# Side-chain chemistry at a minibinder interface with a Rotaria phosphatase

To occupy a site built from helices and their adjoining loops, a binder must displace water from nonpolar side chains while accommodating the charges and backbone groups among them. A protein-tyrosine-phosphatase from Rotaria posed this problem for a helical minibinder of 63 residues. All structures and binding effects described here were computed, and experiments might show otherwise.

Target sequence: MITDSKSFTASVAPSANILPILVDYNISQITPYLYVTAEDTVREFSKVFSYGIGCVINVAQELPQIMFPPQTGIESFKYPIIDTPMFPVSHYFDIVADRIAVNTASNRRTLLYCRQGRSRSITFTLAYLIKHHHLPLPTAYSLVKSRRQIAQPNVGFWSQLRFYEVTQQKMIASINGYPHHPVTYGAQVFNKISNGLDSIIAQLPIVNTFTHMRGSISENTKIEPYHYGRKRRQSVYSHPDDIGHRANILQRLNFLK

Starting binder sequence: MESLDDVFEKVVKDPELKSLLMEAIMSGSDDDWDALEKKFNEKFPESAIQFSYLKNLLKIIVQ

The predicted pose of the binder on its target:
Amino acid sequence: MITDSKSFTASVAPSANILPILVDYNISQITPYLYVTAEDTVREFSKVFSYGIGCVINVAQELPQIMFPPQTGIESFKYPIIDTPMFPVSHYFDIVADRIAVNTASNRRTLLYCRQGRSRSITFTLAYLIKHHHLPLPTAYSLVKSRRQIAQPNVGFWSQLRFYEVTQQKMIASINGYPHHPVTYGAQVFNKISNGLDSIIAQLPIVNTFTHMRGSISENTKIEPYHYGRKRRQSVYSHPDDIGHRANILQRLNFLK
Amino acid sequence: MESLDDVFEKVVKDPELKSLLMEAIMSGSDDDWDALEKKFNEKFPESAIQFSYLKNLLKIIVQ
């Protein structure tokens, strides 16, 4: 249905006394199976369907649980998190992170949301990356920040995530790399790695099935779609995965931008 | 403490490690990522923990 186009967007003129409220209505992909957005976007069911979402998780106390028609098979969960530094959000870290992991193992996409997709949903995204992808908190935040620029857990949630990092990964706390402000921490390191990775991917052999096929068209070899992880066959020409492999990697890297 | 971009530079500057990284990216195979990690840890045992973090990050990025 039609989203209220007047909520949060450009409604506050910048001034010395008023900071604008930034709302990002995009569905941000964090991992292949984990997505984050604001509540208003989840109410656009056609958009949720177009992302192939199989599970929605509401982590905001003040927001009603959104139910989808049963025939869609979309599960809906709610955890009543209050976005204040003193709220014990860490009590929910395992149950939410494990739900995301179960969905991922079943090839089901999870859409995690709160009111703005800025603090509460980001906090659980980070908890998931810490627990199930074994990323240090600064690394996880840099990844999330690169894919959703407004990402900014409140300071109390950040403190609880740091404790989670230590207990879940059994590592010595990153005391010397202590983030002063989450907005800037780790972004420079992530950008350097991402740029270097772009250079490496550009050096990868381009398996050009079209070029190979044109050079071999006079042969009896048929062109088939190439699928990584399968025994290679002489192929019948269609949309060959060989040509798209490097482009898929570059597309994934471009998505980080 | 050593930053992940410094660890990444160690991989890129070593031709053997760079080749193993390229193989892991192309295949997406956990075996190839493990082979890269084993070789890295032989050459830079002091950075093994940081490399584990880098590997996990790179695996997300290239999937």
């Amino acid at each position: 249905m039609i989203t209220d186009s007047k909520s949060f967007t450009a409604s506050v003129a910048p001034s010395a006394n008023i900071l604008p409220i930034l709302v990002d209505y995009n569905i941000s992909q964090i991992t292949p199976y984990l997505y984050v957005t604001a509540e208003d976007t989840v109410r656009e069911f056609s958009k949720v369907f177009s992302y192939g979402i199989g599970c929605v998780i509401n982590v905001a106390q003040e927001l009603p649980q959104i139910m989808f028609p049963p025939q869609t098979g979309i599960e809906s969960f709610k955890y009543p998190i209050i976005d204040t530094p003193m709220f014990p959000v860490s009590h929910y870290f395992d149950i939410v992170a494990d739900r995301i992991a179960v969905n991922t193992a079943s090839n089901r996409r999870t859409l995690l949301y709160c009111r703005q997709g800025r603090s509460r949903s980001i906090t659980f995204t980070l908890a998931y990356l810490i627990k199930h992808h074994h990323l240090p908190l600064p690394t996880a935040y840099s990844l999330v920040k690169s894919r959703r620029q407004i990402a900014q857990p409140n300071v109390g949630f950040w403190s609880q995530l740091r404790f989670y990092e230590v207990t879940q990964q059994k590592m010595i706390a990153s005391i010397n790399g202590y983030p002063h402000h989450p907005v800037t921490y780790g972004a420079q390191v992530f950008n350097k790695i991402s740029n270097g990775l772009d250079s490496i991917i550009a050096q990868l052999p381009i398996v050009n099935t079209f070029t190979h096929m044109r050079g071999s068209i006079s042969e009896n070899t048929k062109i088939e779609p190439y699928h990584y992880g399968r025994k290679r066959r002489q192929s019948v020409y269609s949309h060959p995965d060989d040509i798209g492999h490097r482009a898929n990697i570059l597309q994934r890297l471009n998505f980080l931008k | 403490m050593e930053s992940l971009d410094d660890v990444f530079e160690k991989v890129v500057k070593d031709p053997e490690l760079k080749s193993l990284l390229m193989e892991a990216i192309m295949s997406g195979s956990d075996d190839d990522w493990d082979a890269l990690e084993k070789k890295f840890n032989e050459k830079f045992p002091e950075s093994a923990i940081q490399f584990s973090y880098l590997k996990n990050l790179l695996k997300i990025i290239v999937q």

In the starting model, binder helices 1 and 2 followed the target from Val189 to Pro205, while helix 4 spanned the surface between target His133 and Leu197. Each design was compared with its parent, the best design up to that point. Substitutions always refer to the binder, and target residues are identified as such.

## Helix 4 and the neighbouring helices

Design 1 combined Val12Pro/Tyr53Gln/Leu57Phe/Val62Thr. Val12 had touched target Ile200, Tyr53 target Pro136 and Met171, Leu57 target Thr139 and Phe190, and Val62 target Leu197. Predicted binding was reduced, and the binder could not be placed reliably. Proline, which lacks a backbone amide hydrogen, may have disturbed helix 1, although its effect was not isolated.

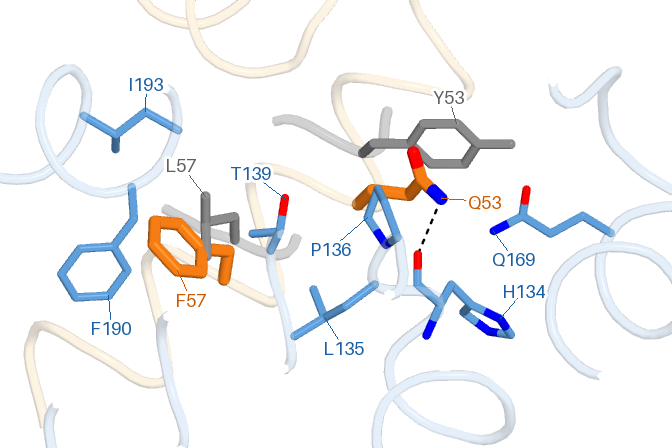
Tyr53Gln and Leu57Phe near target Pro136, Thr139 and Phe190, with old side chains gray, new ones orange and target residues blue. Here and below, any dashes link polar atoms that lie close in one sampled model; the description keeps to bonds found in a majority of the models.

Design 2 introduced Lys18His/Leu54Met/Leu57Val/Ile60Glu. Lys18 had met target Ile200 and hydrogen-bonded to target Gln203, the two leucines had covered target Ile193, Thr139 and Phe190, and Ile60 had rested against target His133, Leu135 and Leu143. Computed binding went down sharply, leaving no dependable arrangement. The cost of burying a glutamate among leucines was one plausible cause.

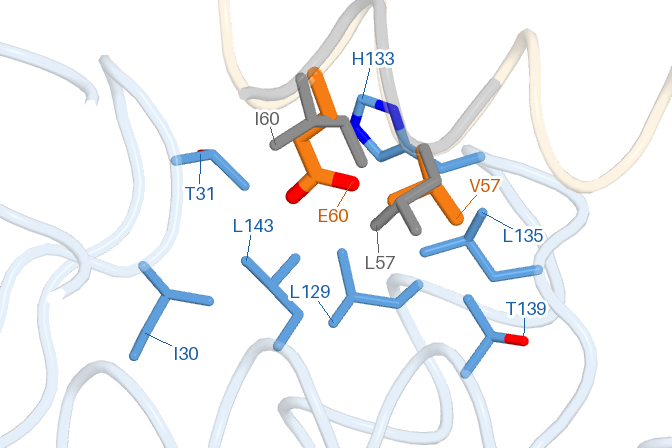
Ile60Glu and Leu57Val beside target His133, Leu135, Thr139 and Leu143.

In design 3, Ser52Met/Tyr53Leu/Ile61Met/Val62Thr altered helix 4 alone. Ser52 had lacked a lasting partner, Tyr53 had met target Pro136 and Met171, Ile61 target Phe190 and Leu197, and Val62 that same leucine. This design was far more likely to bind, by the model, and became the parent.

The binder settled differently, with Met52 against target Gln29, Thr31 and Pro32, and Leu53 against target Thr31, Leu129 and His133. Met61 added target Ser194, Thr62 kept target Leu197, and the unchanged Ile49 reached target Pro32 and Tyr33. Flexible nonpolar side chains probably covered more surface, but no single substitution could be credited.

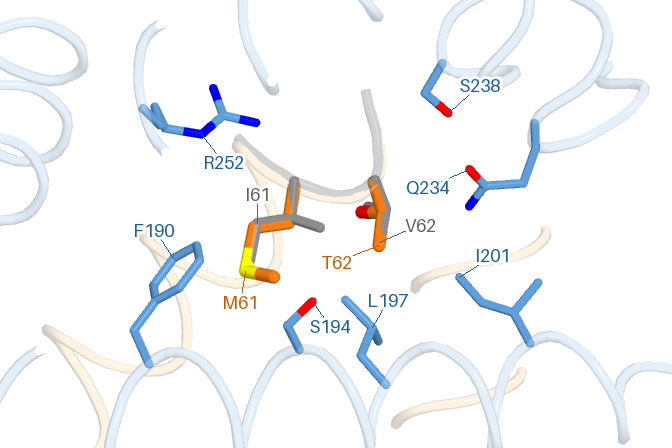
Ile61Met and Val62Thr near target Phe190, Ser194 and Leu197.

Design 4 carried Asp5Glu/Met22Ile/Ile49Tyr/Leu53Val. Asp5 had touched target Val189 and formed a salt bridge with target Lys192, Met22 had met target Gln203 and Leu204, and Ile49 and Leu53 had held the contacts just described. Predicted binding was greatly reduced. The salt bridge survived, but the binder moved, taking Tyr49 to target Ile172 and Tyr178 and Val53 to target His134. Ile22 lay against target Ile200 and Leu204. Shorter, β-branched residues at 22 and 53 may have suited these helices less well.

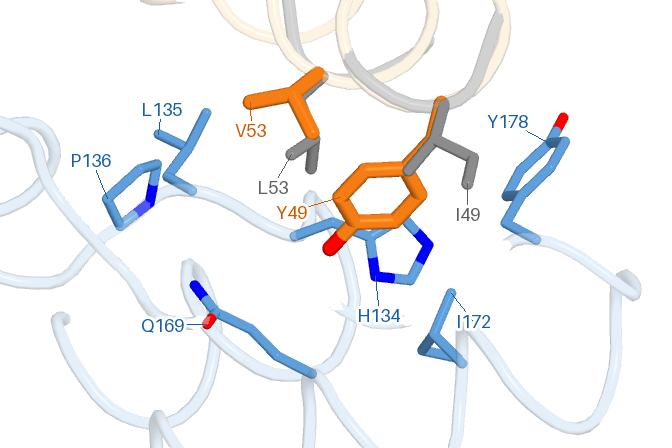
Ile49Tyr and Leu53Val with target His134, Ile172 and Tyr178.

## The amino terminus and the central nonpolar surface

Design 5 paired Met1Val/Asp6Gln. Met1 had leaned on target His133, whereas Asp6 had no persistent target contact. Computed binding went up, and both substitutions were carried forward. Val1 only grazed target His132, Gln6 remained free of the target, and Phe8 lost target Leu197, so the contacts did not explain the gain.

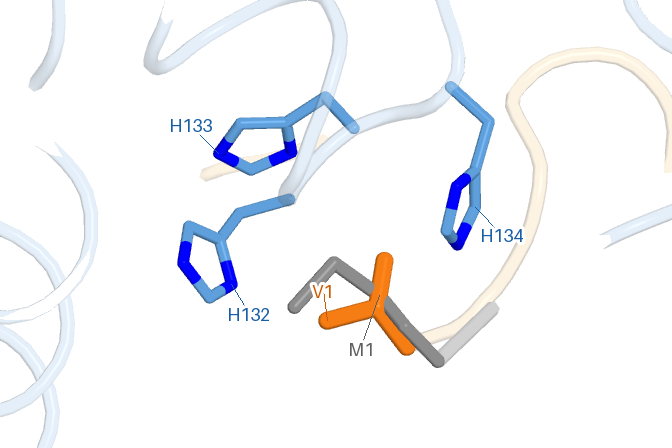
Met1Val beside target His132, His133 and His134.

Design 6 comprised Phe8Tyr/Leu53Asn/Leu57Phe/Gln63Arg. Phe8 had covered target Ile193 and Gly196, Leu53 target Leu129 and His133, and Leu57 target Thr139 and Phe190, while Gln63 had brushed target Arg252. The model judged it much less likely to bind and gave no trustworthy complex. A buried hydroxyl at 8 or crowding at 57 could have contributed.

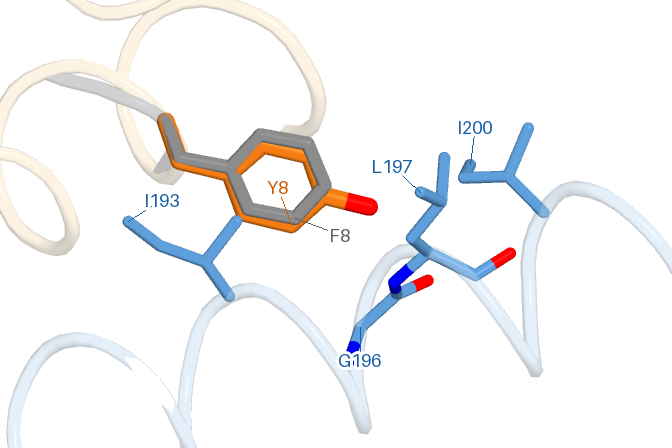
Phe8Tyr near target Ile193, Gly196, Leu197 and Ile200.

In design 7, Leu53Tyr/Leu54Val/Leu57Phe replaced leucines that had together contacted target Leu129, His133, Thr139, Phe190 and Ile193. Predicted binding was markedly reduced. In the rearranged complex, Tyr53 met target Pro136, Val183 and Tyr185, and target Ile193 passed from position 54 to Phe57. Valine was probably too short to reach it, and the rings may have displaced helix 4.

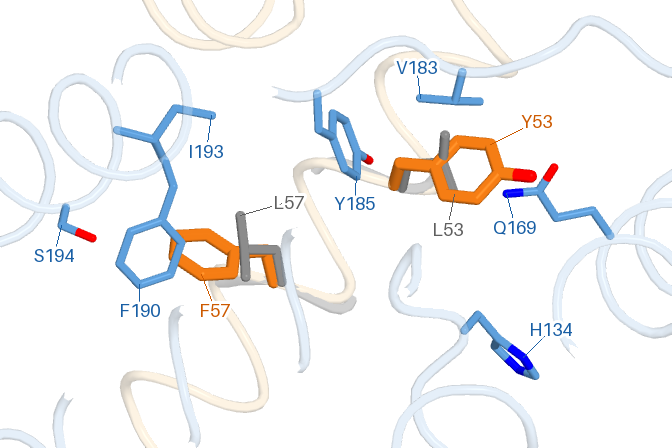
Leu53Tyr and Leu57Phe with target Val183, Tyr185, Phe190 and Ile193.

Design 8 introduced Val12Phe/Asn56Ala, where Val12 had touched target Ile200 and Asn56 had skimmed target Leu143 and Arg147. Computed binding went down steeply. Ala56 kept the faint contacts and Phe12 added target Gly196 and Ser199, but Lys18 lost target Ile200 and Leu54 lost target Ile193. The ring may have gained its contacts at the expense of the surrounding fit.

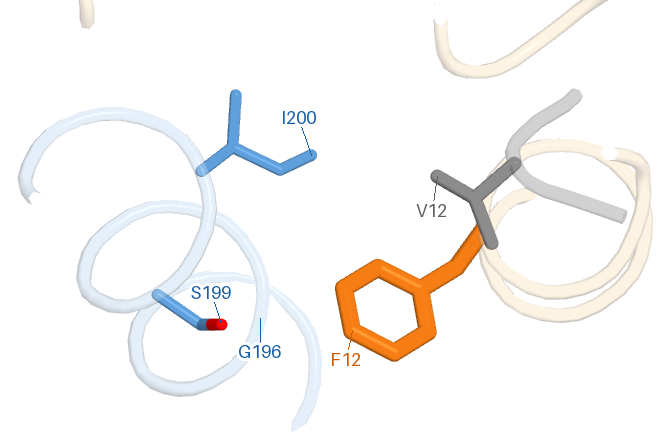
Val12Phe beside target Gly196, Ser199 and Ile200.

## The target loops around Pro32 and His133

Design 9 combined Leu53Phe/Ile60Tyr. Leu53 had met target Leu129 and His133, and Ile60 had lain against target Ser142, Leu143 and Ser146, its backbone hydrogen-bonded to target Arg252. By the model, binding became far less likely. Phe53 added target Leu135 and Leu143, but the binder shifted and Tyr60 exchanged its partners for target Leu253. The space around position 60 seemed poorly suited to a large ring, though either substitution could have caused the loss.

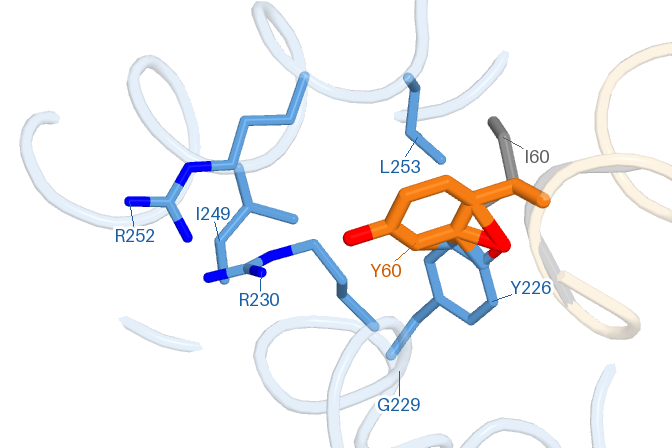
Ile60Tyr near target Ile249, Arg252 and Leu253.

Design 10 carried Met26Tyr/Asn56Trp/Lys59Leu. Met26 had covered target Leu204 and Pro205, Asn56 had lightly touched target Leu143 and Arg147, and Lys59 had no stable partner. Predicted binding was strongly reduced. Tyr26 added target Asp242, and Leu59 remained unengaged. Trp56 spread over target Gln29, Ile30, Thr31 and Arg147 as Met52 lost target Gln29 and Thr31, suggesting competition for one patch.

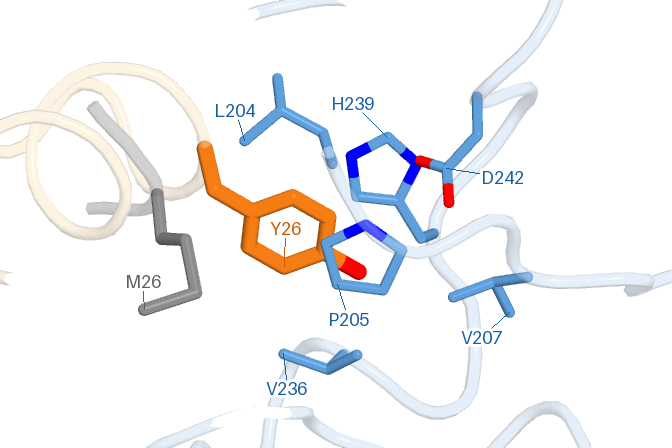
Met26Tyr with target Leu204, Pro205 and Asp242.

In design 11, Met22Trp/Met52Tyr replaced one methionine beside target Gln203 and Leu204 and another along target Gln29 to Pro32. Computed binding went down substantially. Tyr52 retained its patch and hydrogen-bonded to target Arg147. Trp22, however, moved onto target Leu204 and Pro205, while Met26 lost that proline and Lys18 lost target Ile200 and Gln203. Disruption along helix 2 may have outweighed the new bond.

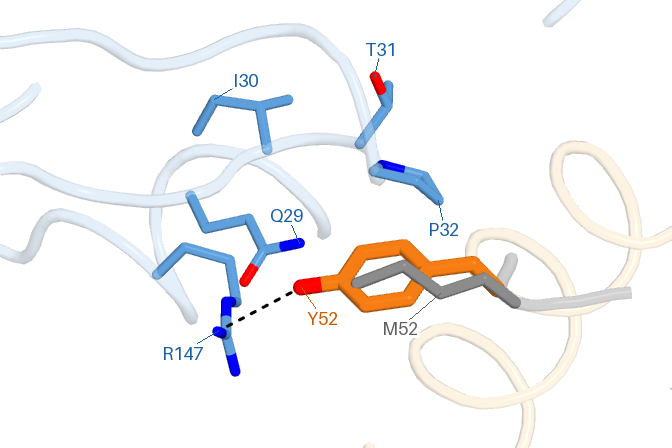
Met52Tyr beside target Gln29, Thr31, Pro32 and Arg147.

Design 12 comprised Phe44Tyr/Ile49Glu/Met52Glu/Leu53Tyr. Phe44 had no regular target contact, Ile49 and Met52 had covered target Gln29 to Tyr33, and Leu53 had met target Leu129 and His133. It was much less likely to bind, by the model. After the binder repositioned, Tyr44 and Glu49 lacked partners, Tyr53 met target His134, and Glu52 scarcely reached that histidine. The glutamates probably favored water over the surface their predecessors had covered.

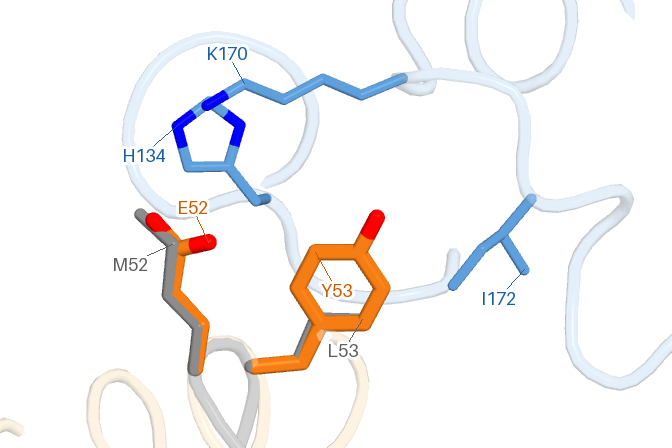
Leu53Tyr and Met52Glu near target His134, Lys170 and Ile172.

Design 13 paired Ile49Gln/Gln63Thr. Ile49 had rested on target Pro32 and Tyr33, and Gln63 had grazed target Arg252. Predicted binding was essentially unchanged, and the parent was retained. Gln49 made no lasting contact and Thr63 brushed target Pro32 and Arg147, but a change in orientation let Asn56 hydrogen-bond to the backbone of target His133. Such gains may have offset the lost contacts.

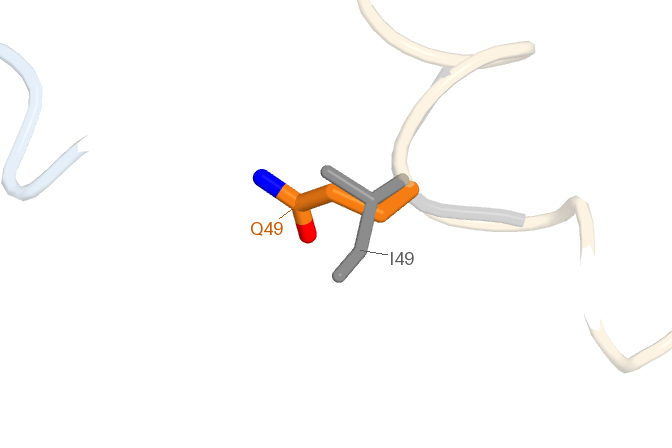
The Ile49Gln substitution in the binder.

Design 14 introduced Ser3Arg/Ser19Ala/Leu53Gln. Ser3 had skimmed target Tyr185 and Val189, Ser19 had no consistent partner, and Leu53 had touched target Leu129 and His133. Predicted binding was improved, and this design became the parent.

The binder moved, allowing Gln53 to hydrogen-bond to the backbone of target His134 and lie against target Pro136 and Ile172, while Asn56 bonded to the backbone of target His133. Arg3 met target Tyr185 despite the nearby positive charge of target Lys192, and Ala19 stayed off the interface. Pairing amides with the loop backbone plausibly helped, although design 1 showed that Gln53 did not guarantee a gain.

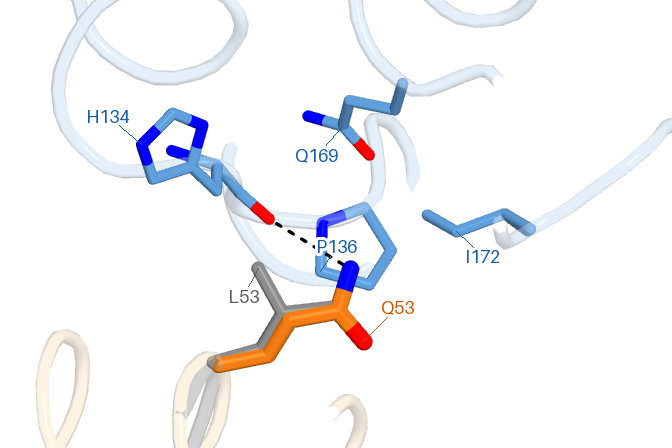
Leu53Gln with target His134, Pro136, Gln169 and Ile172.

## The surfaces around target Pro136 and Leu197

Design 15 carried Leu4Glu/Leu21Lys/Ser27Asn/Ile60Val. Leu4 had touched target Pro136, Leu21 target Ile200, and Ser27 nothing consistently. Ile60 had met target Thr31, His133 and Leu143, its backbone bonded to target Arg147. Computed binding went down sharply, and no reliable placement emerged. Putting charges at two nonpolar contacts was a likely cause, perhaps compounded by shortening residue 60.

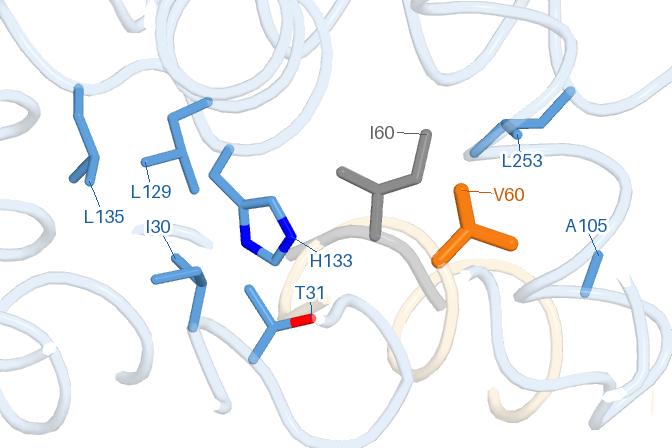
Ile60Val near target Thr31, Leu129, His133 and Leu135.

Design 16 combined Arg3Ser/Leu58Ile/Met61Leu/Thr62Ile. Arg3 had met target Tyr185, and the others had gathered around target Leu197, with Met61 also reaching target Phe190 and Ser194. The design was less likely to bind, by the model. Most of these contacts persisted in an altered orientation, but Leu61 lost target Ser194, Phe8 lost target Ile193 and Gln53 lost target Ile172. A backbone hydrogen bond from Leu61 to target Arg252 and contact between Ile62 and target His245 apparently did not compensate.

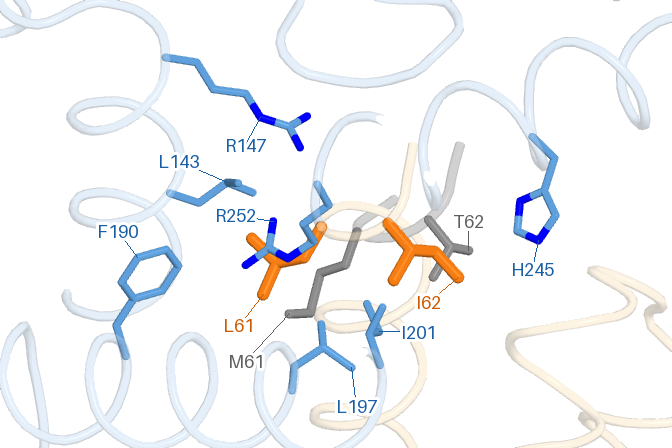
Met61Leu and Thr62Ile beside target Phe190, Leu197, His245 and Arg252.

Design 17 introduced Leu4Met/Asp5Gln/Thr62Tyr. Leu4 had touched target Pro136, Asp5 target Val189 and Lys192, and Thr62 target Leu197. Predicted binding was greatly reduced. Met4 added target Thr139, while Gln5 stayed beside target Lys192 without the salt bridge. Tyr62 covered target Leu197 and Ile201, but Leu58 and Met61 both lost that leucine. The missing charge pair and crowding by the ring were both plausible causes.

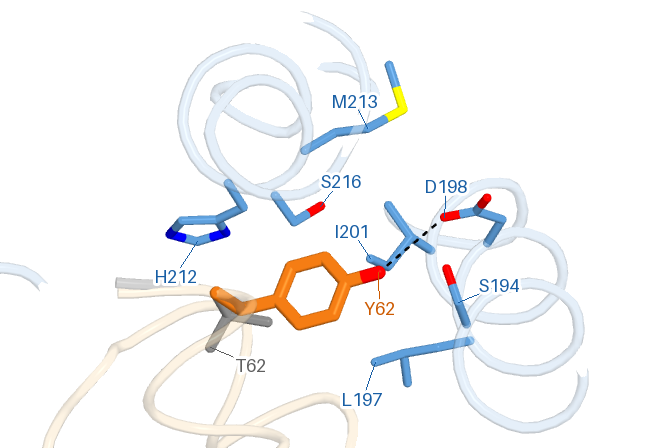
Thr62Tyr near target Ser194, Leu197 and Ile201.

## The interface as a whole

Design 14 was the best overall, with a confidently modelled interface and greatly improved predicted binding relative to the start. It carried Met1Val/Ser3Arg/Asp6Gln/Ser19Ala/Ser52Met/Tyr53Gln/Ile61Met/Val62Thr.

Its sequence was: VERLDQVFEKVVKDPELKALLMEAIMSGSDDDWDALEKKFNEKFPESAIQFMQLKNLLKIMTQ

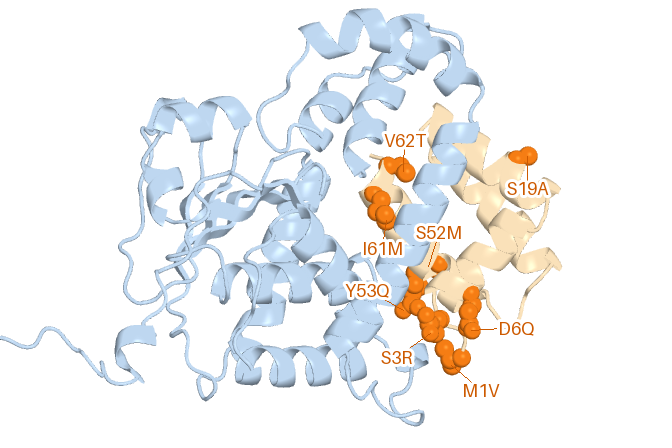
The whole final complex, with the target pale blue, the binder pale orange and side chains that differ from the start as orange spheres.

The predictions favored a continuous nonpolar face against the target from Phe190 to Pro205. Binder Phe8 and Leu54 covered target Ile193, Val12 and Leu21 met target Ile200, and Met22 and Met26 met target Leu204. On helix 4, Leu57 and Ile60 supplied medium-sized aliphatic groups near target Leu143, while Leu58, the flexible Met61 and the small Thr62 shared target Leu197.

The favored polar residues had specific partners: Asp5 paired with target Lys192, Lys18 bonded to target Gln203, and the amides of Gln53 and Asn56 engaged the backbone of target His134 and His133, with Met52 alongside. Position 53 depended on context, since leucine and glutamine each featured in a predicted gain, in different orientations. Positions 49 and 63 tolerated the neutral polar replacements tried together.

Because every design changed several residues, the warnings remained inferences. The predictions disfavored designs that put charges at nonpolar contacts such as 4, 21, 52 and 60, placed proline in helix 1, or replaced Leu57. They also consistently disfavored designs with new aromatic residues, including those at 12, 22, 56 and 62, where a ring gained contacts of its own while neighbouring side chains lost theirs.